Side-chain swaps in a minibinder against a 4-fold beta flower protein

The target is a 4-fold beta flower domain-containing protein from the Patescibacteria group.

Target sequence: MAEIEKQINNKNSFFYRSNGYYLGFIKDGFLFDPNGIYLGWLEGKFVWDKRGFFRGVLTSIEDKNYILLEKFSILPTPRSPKTANNVAPLDPPPNIRPINLPVDIVDGFE

Starting binder sequence: MSDRERFLEYVAQYIRYLAQHPGFTEELNEEVIEIAAEVLETSSTAQERYRKFREAIRRSPRYRALRRAVREARRASQ

Every structure and every change in binding described here is computed, not measured.

1. The first candidate makes two swaps in the starting binder, Y10F and V70A. Tyr10, in helix 1, hydrogen-bonds to the backbone of target Leu75 and touches Pro78; Val70, in helix 4, meets target Phe72 and Asp104. The predicted outcome is a decline in binding. No reliable complex emerges, and neither swap can be blamed alone. The starting binder remains the working design.

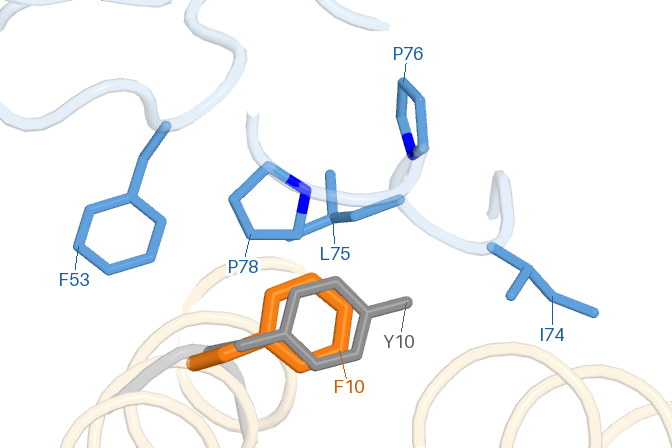
Y10F overlaid on the earlier pose, with the old side chain gray, the new one orange, and target residues including Leu75 and Pro78 blue. Here and below, any dashes link polar atoms that lie close in one sampled model; the discussion ignores those that don't recur across predictions.

2. R6M replaces a helix 1 arginine that hydrogen-bonds to the target backbone at Arg51 and Arg79, and L66Y enlarges a helix 4 leucine resting on target Phe72. Carrying both, the binder is predicted to bind worse than the working design. Its placement is uncertain, so contacts offer no explanation.

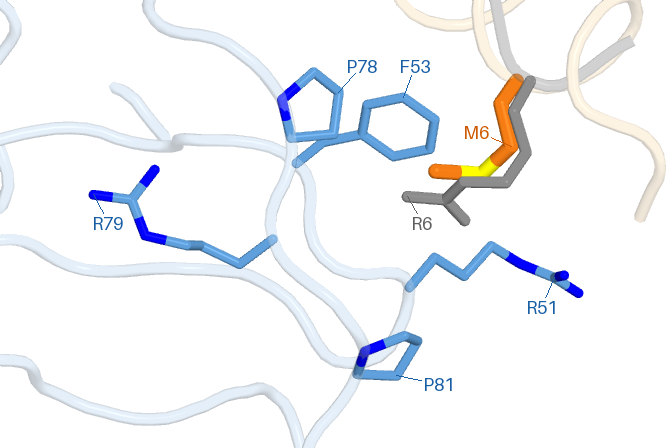
R6M beside target Arg51, Phe53 and Arg79.

3. Y10F and L66Y now come together, altering the contacts with target Leu75 and Phe72. When they are introduced, modelled binding is weakened. Again there is no dependable pose. The missing hydroxyl at binder position 10, crowding at 66, or both could be responsible.

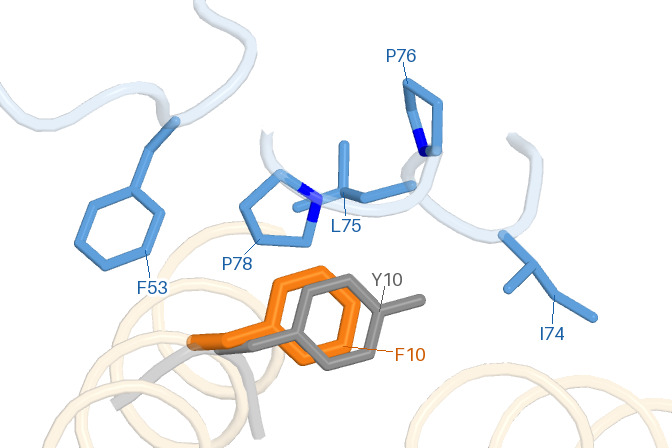
Y10F near target Leu75 and Pro78.

4. E9Q neutralizes a helix 1 glutamate that touches target Phe53 and forms a salt bridge with target Arg51. The mutant is expected to bind less avidly than the working design. It cannot be placed confidently, but since glutamine keeps roughly the same shape, the charge probably matters in this background.

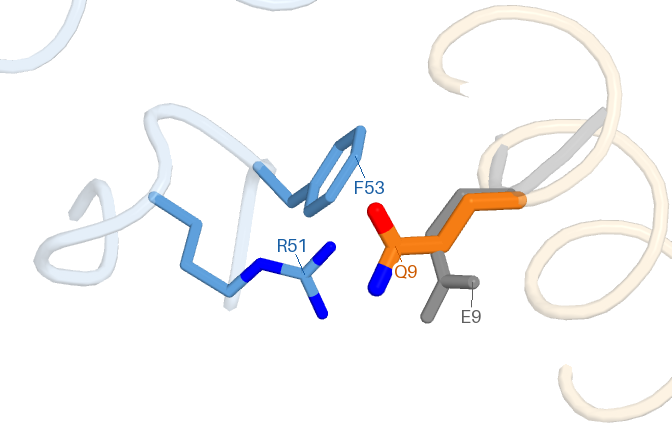
E9Q overlaid on the earlier pose, with target Arg51 and Phe53.

5. R54Q shortens a helix 3 arginine lying against target Ile74. The variant behaves as an improved binder in the prediction and becomes the working design. Gln54 keeps that contact and adds hydrogen bonds to target Thr77 and the Leu75 backbone. An amide, able to donate and accept hydrogen bonds, seems well matched to this loop.

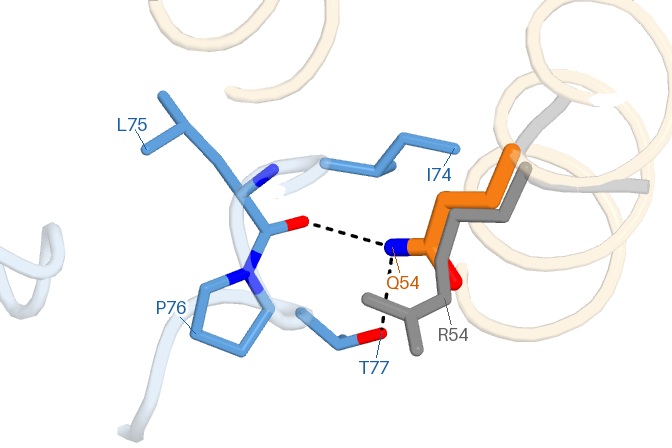
R54Q with target Ile74, Leu75 and Thr77.

6. R6M returns, paired with R67L in helix 4. Arg6 bonds to the target backbone, while Arg67 leans on target Phe72. The computation suggests that the pair may render the binder far more potent, and both swaps are kept. Met6 settles against target Gly52, Phe53 and Pro78, a largely nonpolar patch that plausibly suits it, whereas Leu67 only grazes target Phe72. Binder Gln20 and Tyr63 gain hydrogen bonds to target Lys71 and the Ile74 backbone, respectively, although some other helix 1 contacts lapse. The credit cannot be divided between the swaps.

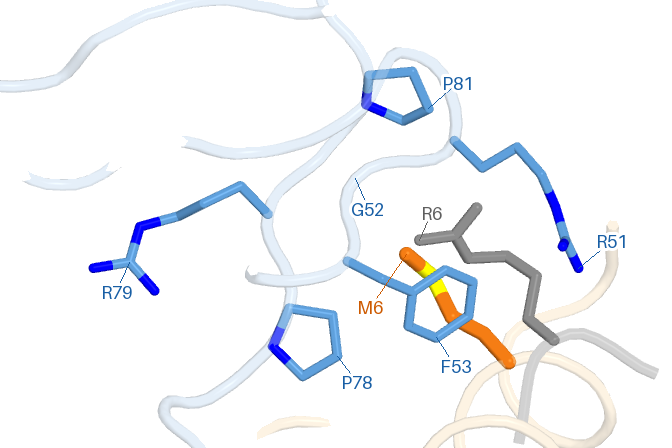
R6M with target Gly52, Phe53 and Pro78.

7. Two changes are made: M6R restores arginine where methionine meets target Phe53, and Q54E puts a charge on the side chain bonded to target Leu75 and Thr77. The predicted outcome is a steep decline. No trustworthy pose is found. Loss of nonpolar packing may contribute, as may glutamate's inability to donate a hydrogen bond.

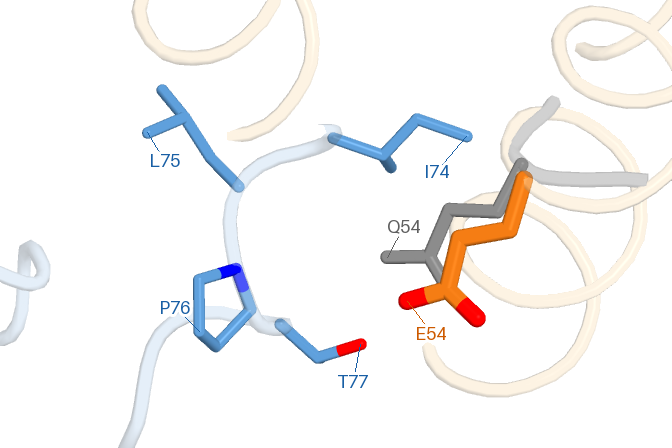
Q54E overlaid on the earlier pose, with target Leu75 and Thr77.

8. Y17M removes a helix 1 ring touching target Leu69, Lys71 and Leu75. Y63F removes the hydroxyl of a helix 4 tyrosine bonded to the target backbone at Phe72 and Ile74. Carrying both, the binder is predicted to bind far worse. Met17 exchanges target Leu69 for Phe72, and Phe63 still touches target Ile74 but makes neither hydrogen bond. Either loss could explain the result.

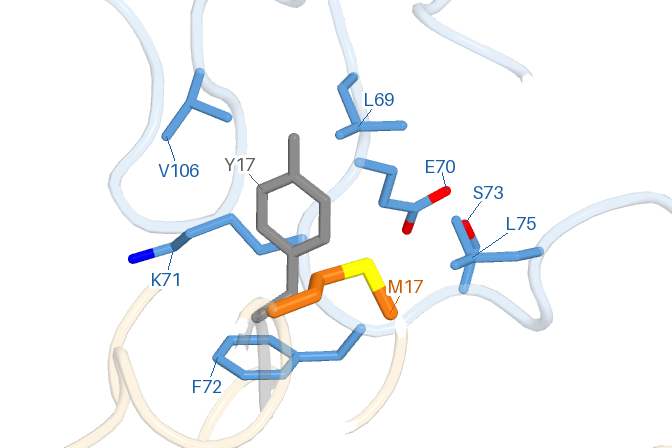
Y17M among target Leu69, Lys71, Phe72 and Leu75.

9. E9P replaces Glu9, which by now contacts only target Phe53. When it is introduced, computed binding is greatly weakened. The binder finds no convincing placement. Proline lacks a backbone amide hydrogen and probably disrupts helix 1.

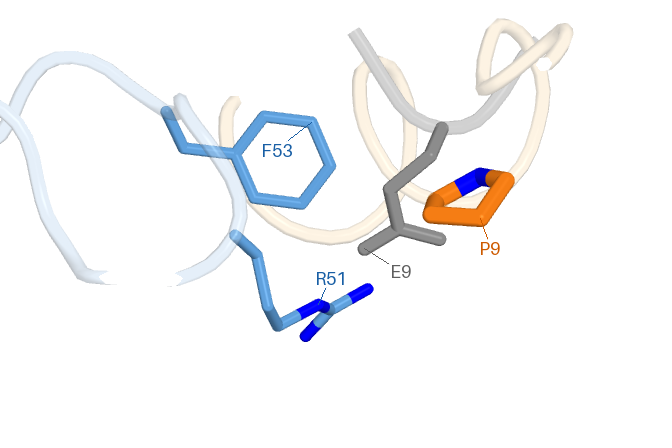
E9P near target Arg51 and Phe53.

10. R74L replaces a helix 4 arginine that touches target Pro102 and forms a salt bridge with target Asp104. The mutant is expected to bind less avidly. Leu74 reaches target Val103 and Asp104, but this packing apparently does not repay the lost charge pair.

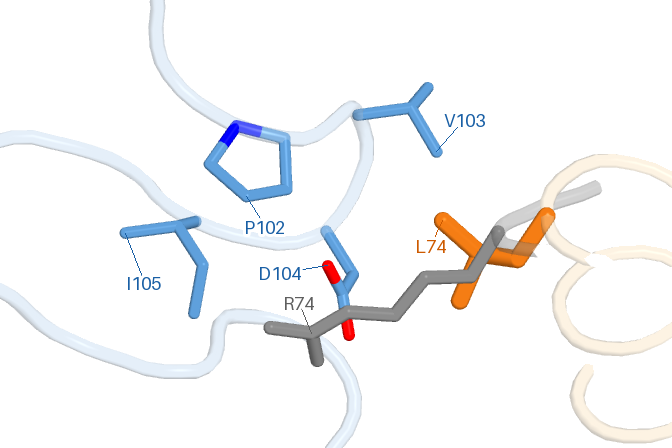
R74L with target Pro102, Val103 and Asp104.

11. Q13W replaces a helix 1 glutamine that touches target Leu75 and bonds to the target Phe54 backbone; L67V shortens the leucine grazing target Phe72. The variant behaves as a severely compromised binder in the prediction. Its pose is unresolved, so tryptophan's bulk and valine's low helix propensity are only possible causes.

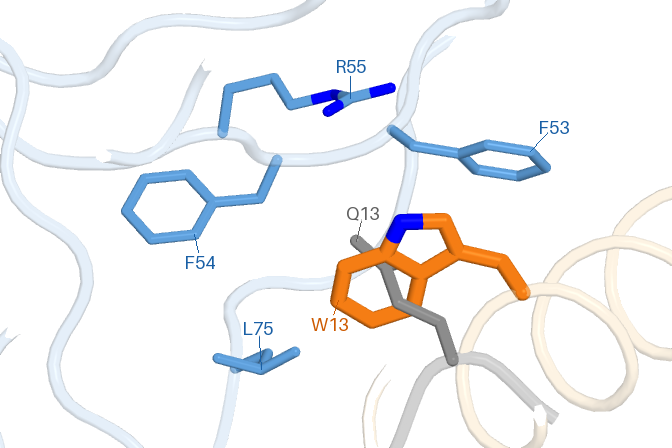
Q13W near target Phe53, Phe54 and Leu75.

12. Y17W enlarges the ring beside target Leu69, Lys71 and Leu75, while L66N puts a polar group where leucine meets target Phe72. By prediction, these swaps may render the binder much less potent. The binder adopts a different pose: Trp17 lies along target Pro76, Thr77 and Pro78 and bonds to the Leu75 backbone, and Asn66 makes no lasting contact. The original fit may tolerate neither the larger ring nor the polar group, but their effects are not separated.

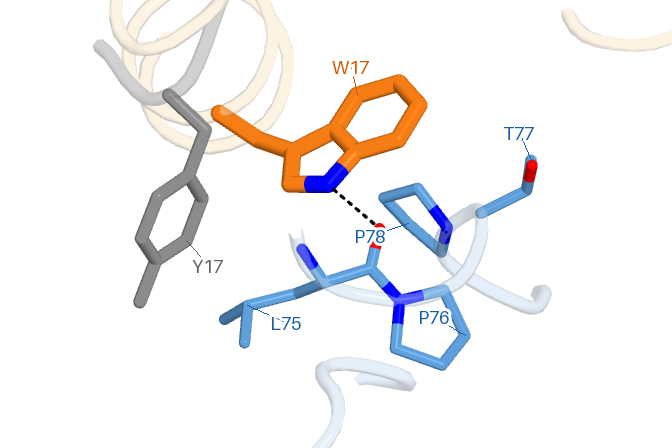
Y17W with target Leu75 through Pro78, the earlier binder overlaid on the candidate's pose.

13. The next changes are Q54E, at the amide bonded to target Leu75 and Thr77, and L67F, at the fringe of target Phe72. The predicted outcome is a large decline, with no reliable pose. Both candidates containing Glu54 fare badly, which suggests that a carboxylate is unwelcome here, though it is never tested alone.

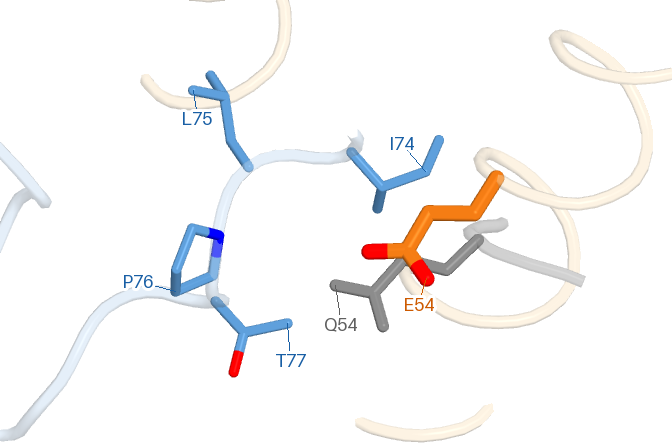
Q54E beside target Ile74, Leu75 and Thr77.

14. L67K changes only the leucine that brushes target Phe72. Carrying it, the binder is predicted to bind far worse. Lys67 holds no persistent target contact. The hydrogen bonds gained by binder Gln20 and Tyr63 in candidate 6 disappear, while binder Tyr17 picks up target Val106 and Gly108. Leu67 may therefore act indirectly, by influencing how the helices sit.

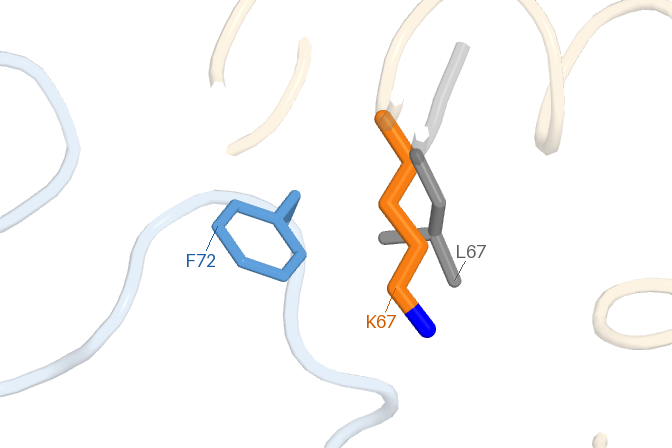
L67K near target Phe72.

15. I57M and R58V alter neighboring helix 3 residues that both rest on target Ile74. When they are introduced, modelled binding is sharply weakened. Val58 retains the contact, but Met57 scarcely reaches it. A looser fit around target Ile74, or a helix destabilized by valine, could be the cause.

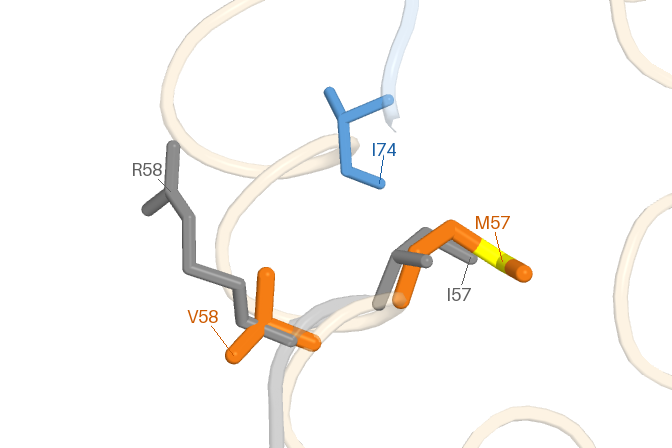
I57M and R58V with target Ile74.

16. Y14Q replaces a helix 1 ring lying on target Ile74 and Leu75, and S77Q lengthens a helix 4 serine with no stable target contact. The mutant is expected to bind more avidly, and it becomes the working design. Gln14 still touches target Leu75 and hydrogen-bonds to the backbone there and at Ser73. Gln77 reaches target Pro102 and Val103, bonding to the latter's backbone. Both amides appear to satisfy accessible backbone groups, and either may supply the gain.

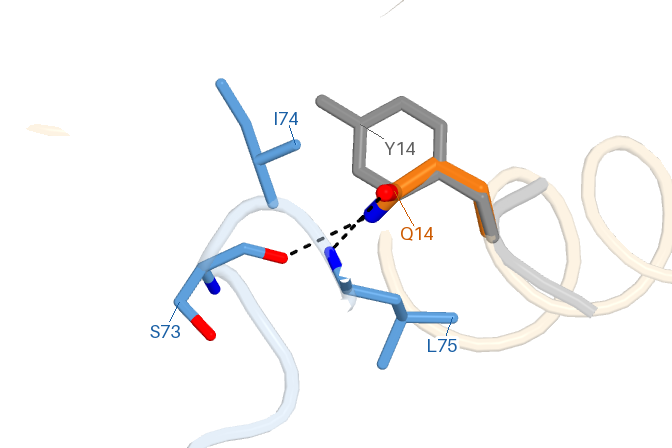
Y14Q with target Ser73, Ile74 and Leu75.

17. S43A alters a binder loop residue that does not engage the target. The variant behaves as an equivalent binder in the prediction and is not kept. Ala43 also lies away from the interface, which probably explains the indifference.

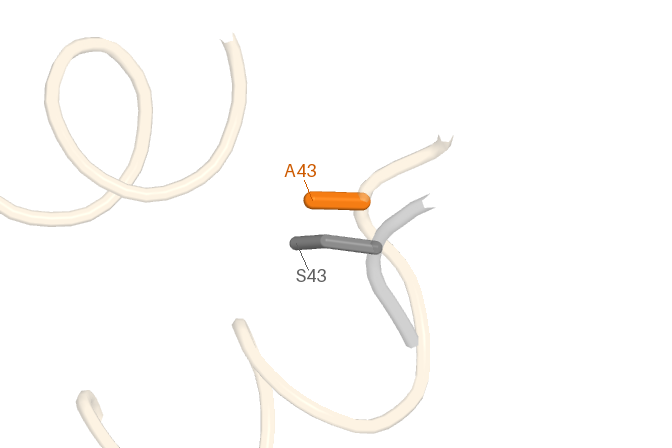
S43A, with no target residue close enough to draw.

18. Y10M replaces the tyrosine contacting target Leu75 and Pro78, and A73T alters a helix 4 alanine that skims target Val103. The prediction suggests that they may leave the binder about equally potent, and neither is kept. Met10 retains target Pro78 but loses the Leu75 hydrogen bond, and Thr73 makes no regular contact. That bond may be dispensable now that binder Gln14 also engages the same target residue.

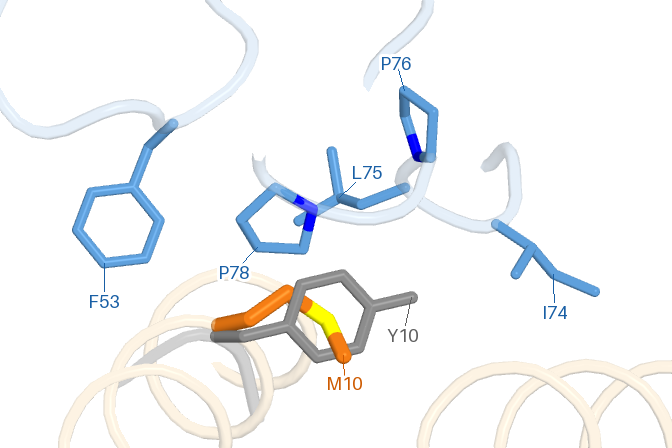
Y10M near target Phe53, Leu75 and Pro78.

19. Two swaps are made: E9I, against target Phe53, and V70A, against target Phe72 and Asp104. The predicted outcome is essentially no change, and the working design stands. Ile9 still meets target Phe53, and Ala70 still meets target Phe72. In contrast to candidate 4, Glu9 has no salt bridge left to lose, which may explain the tolerance.

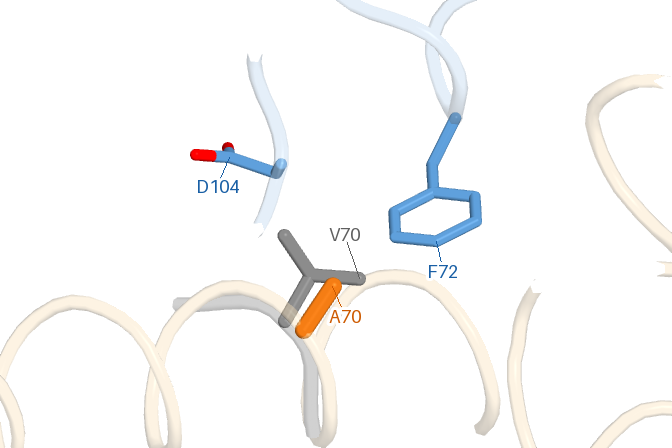
V70A with target Phe72 and Asp104.

The best design overall is candidate 16, which carries R6M, Y14Q, R54Q, R67L and S77Q. It has a confidently modelled interface and is predicted to bind far better than the starting binder.

Final binder sequence: MSDREMFLEYVAQQIRYLAQHPGFTEELNEEVIEIAAEVLETSSTAQERYRKFQEAIRRSPRYRALLRAVREARRAQQ

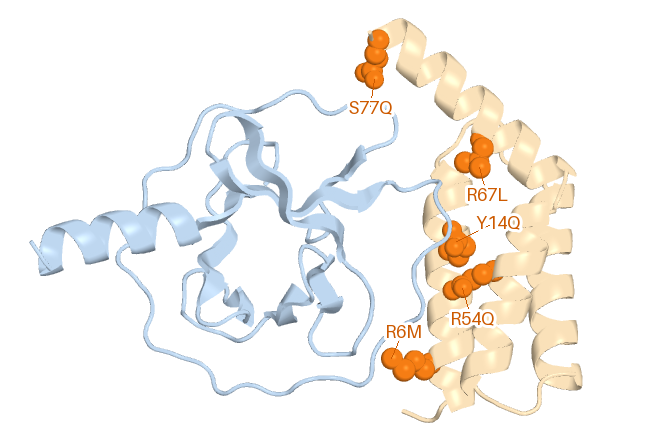
The final complex, with the target pale blue, the binder pale orange, and side chains that differ from the start as orange spheres.

The predictions favor a binder that covers the nonpolar side chains of the target loop from Phe72 to Pro78 while hydrogen-bonding to its backbone. On the binder, Gln54 is the clearest example, with Gln14 and Tyr63 supplying further hydrogen bonds and Tyr17, Ile57 and Leu66 providing nonpolar packing. At the flanks, the favored design places Met6 against target Phe53, Arg74 against target Asp104, and Gln77 against the backbone of target Val103. Leucine is preferred at binder position 67 despite its slight contact. Among these choices, only Gln54, Leu67 and Arg74 are supported by single swaps.

The predictions disfavor proline at binder position 9, lysine at 67 and loss of the salt bridge at 74. Less certainly, because the evidence comes from pairs, they disfavor glutamate at 54, phenylalanine at 10 or 63, tryptophan at 13, and the replacements tried at 17, 57, 58 and 66. Binder positions 9, 10, 43, 70 and 73 appear to allow some variation once the rest of the final interface is in place.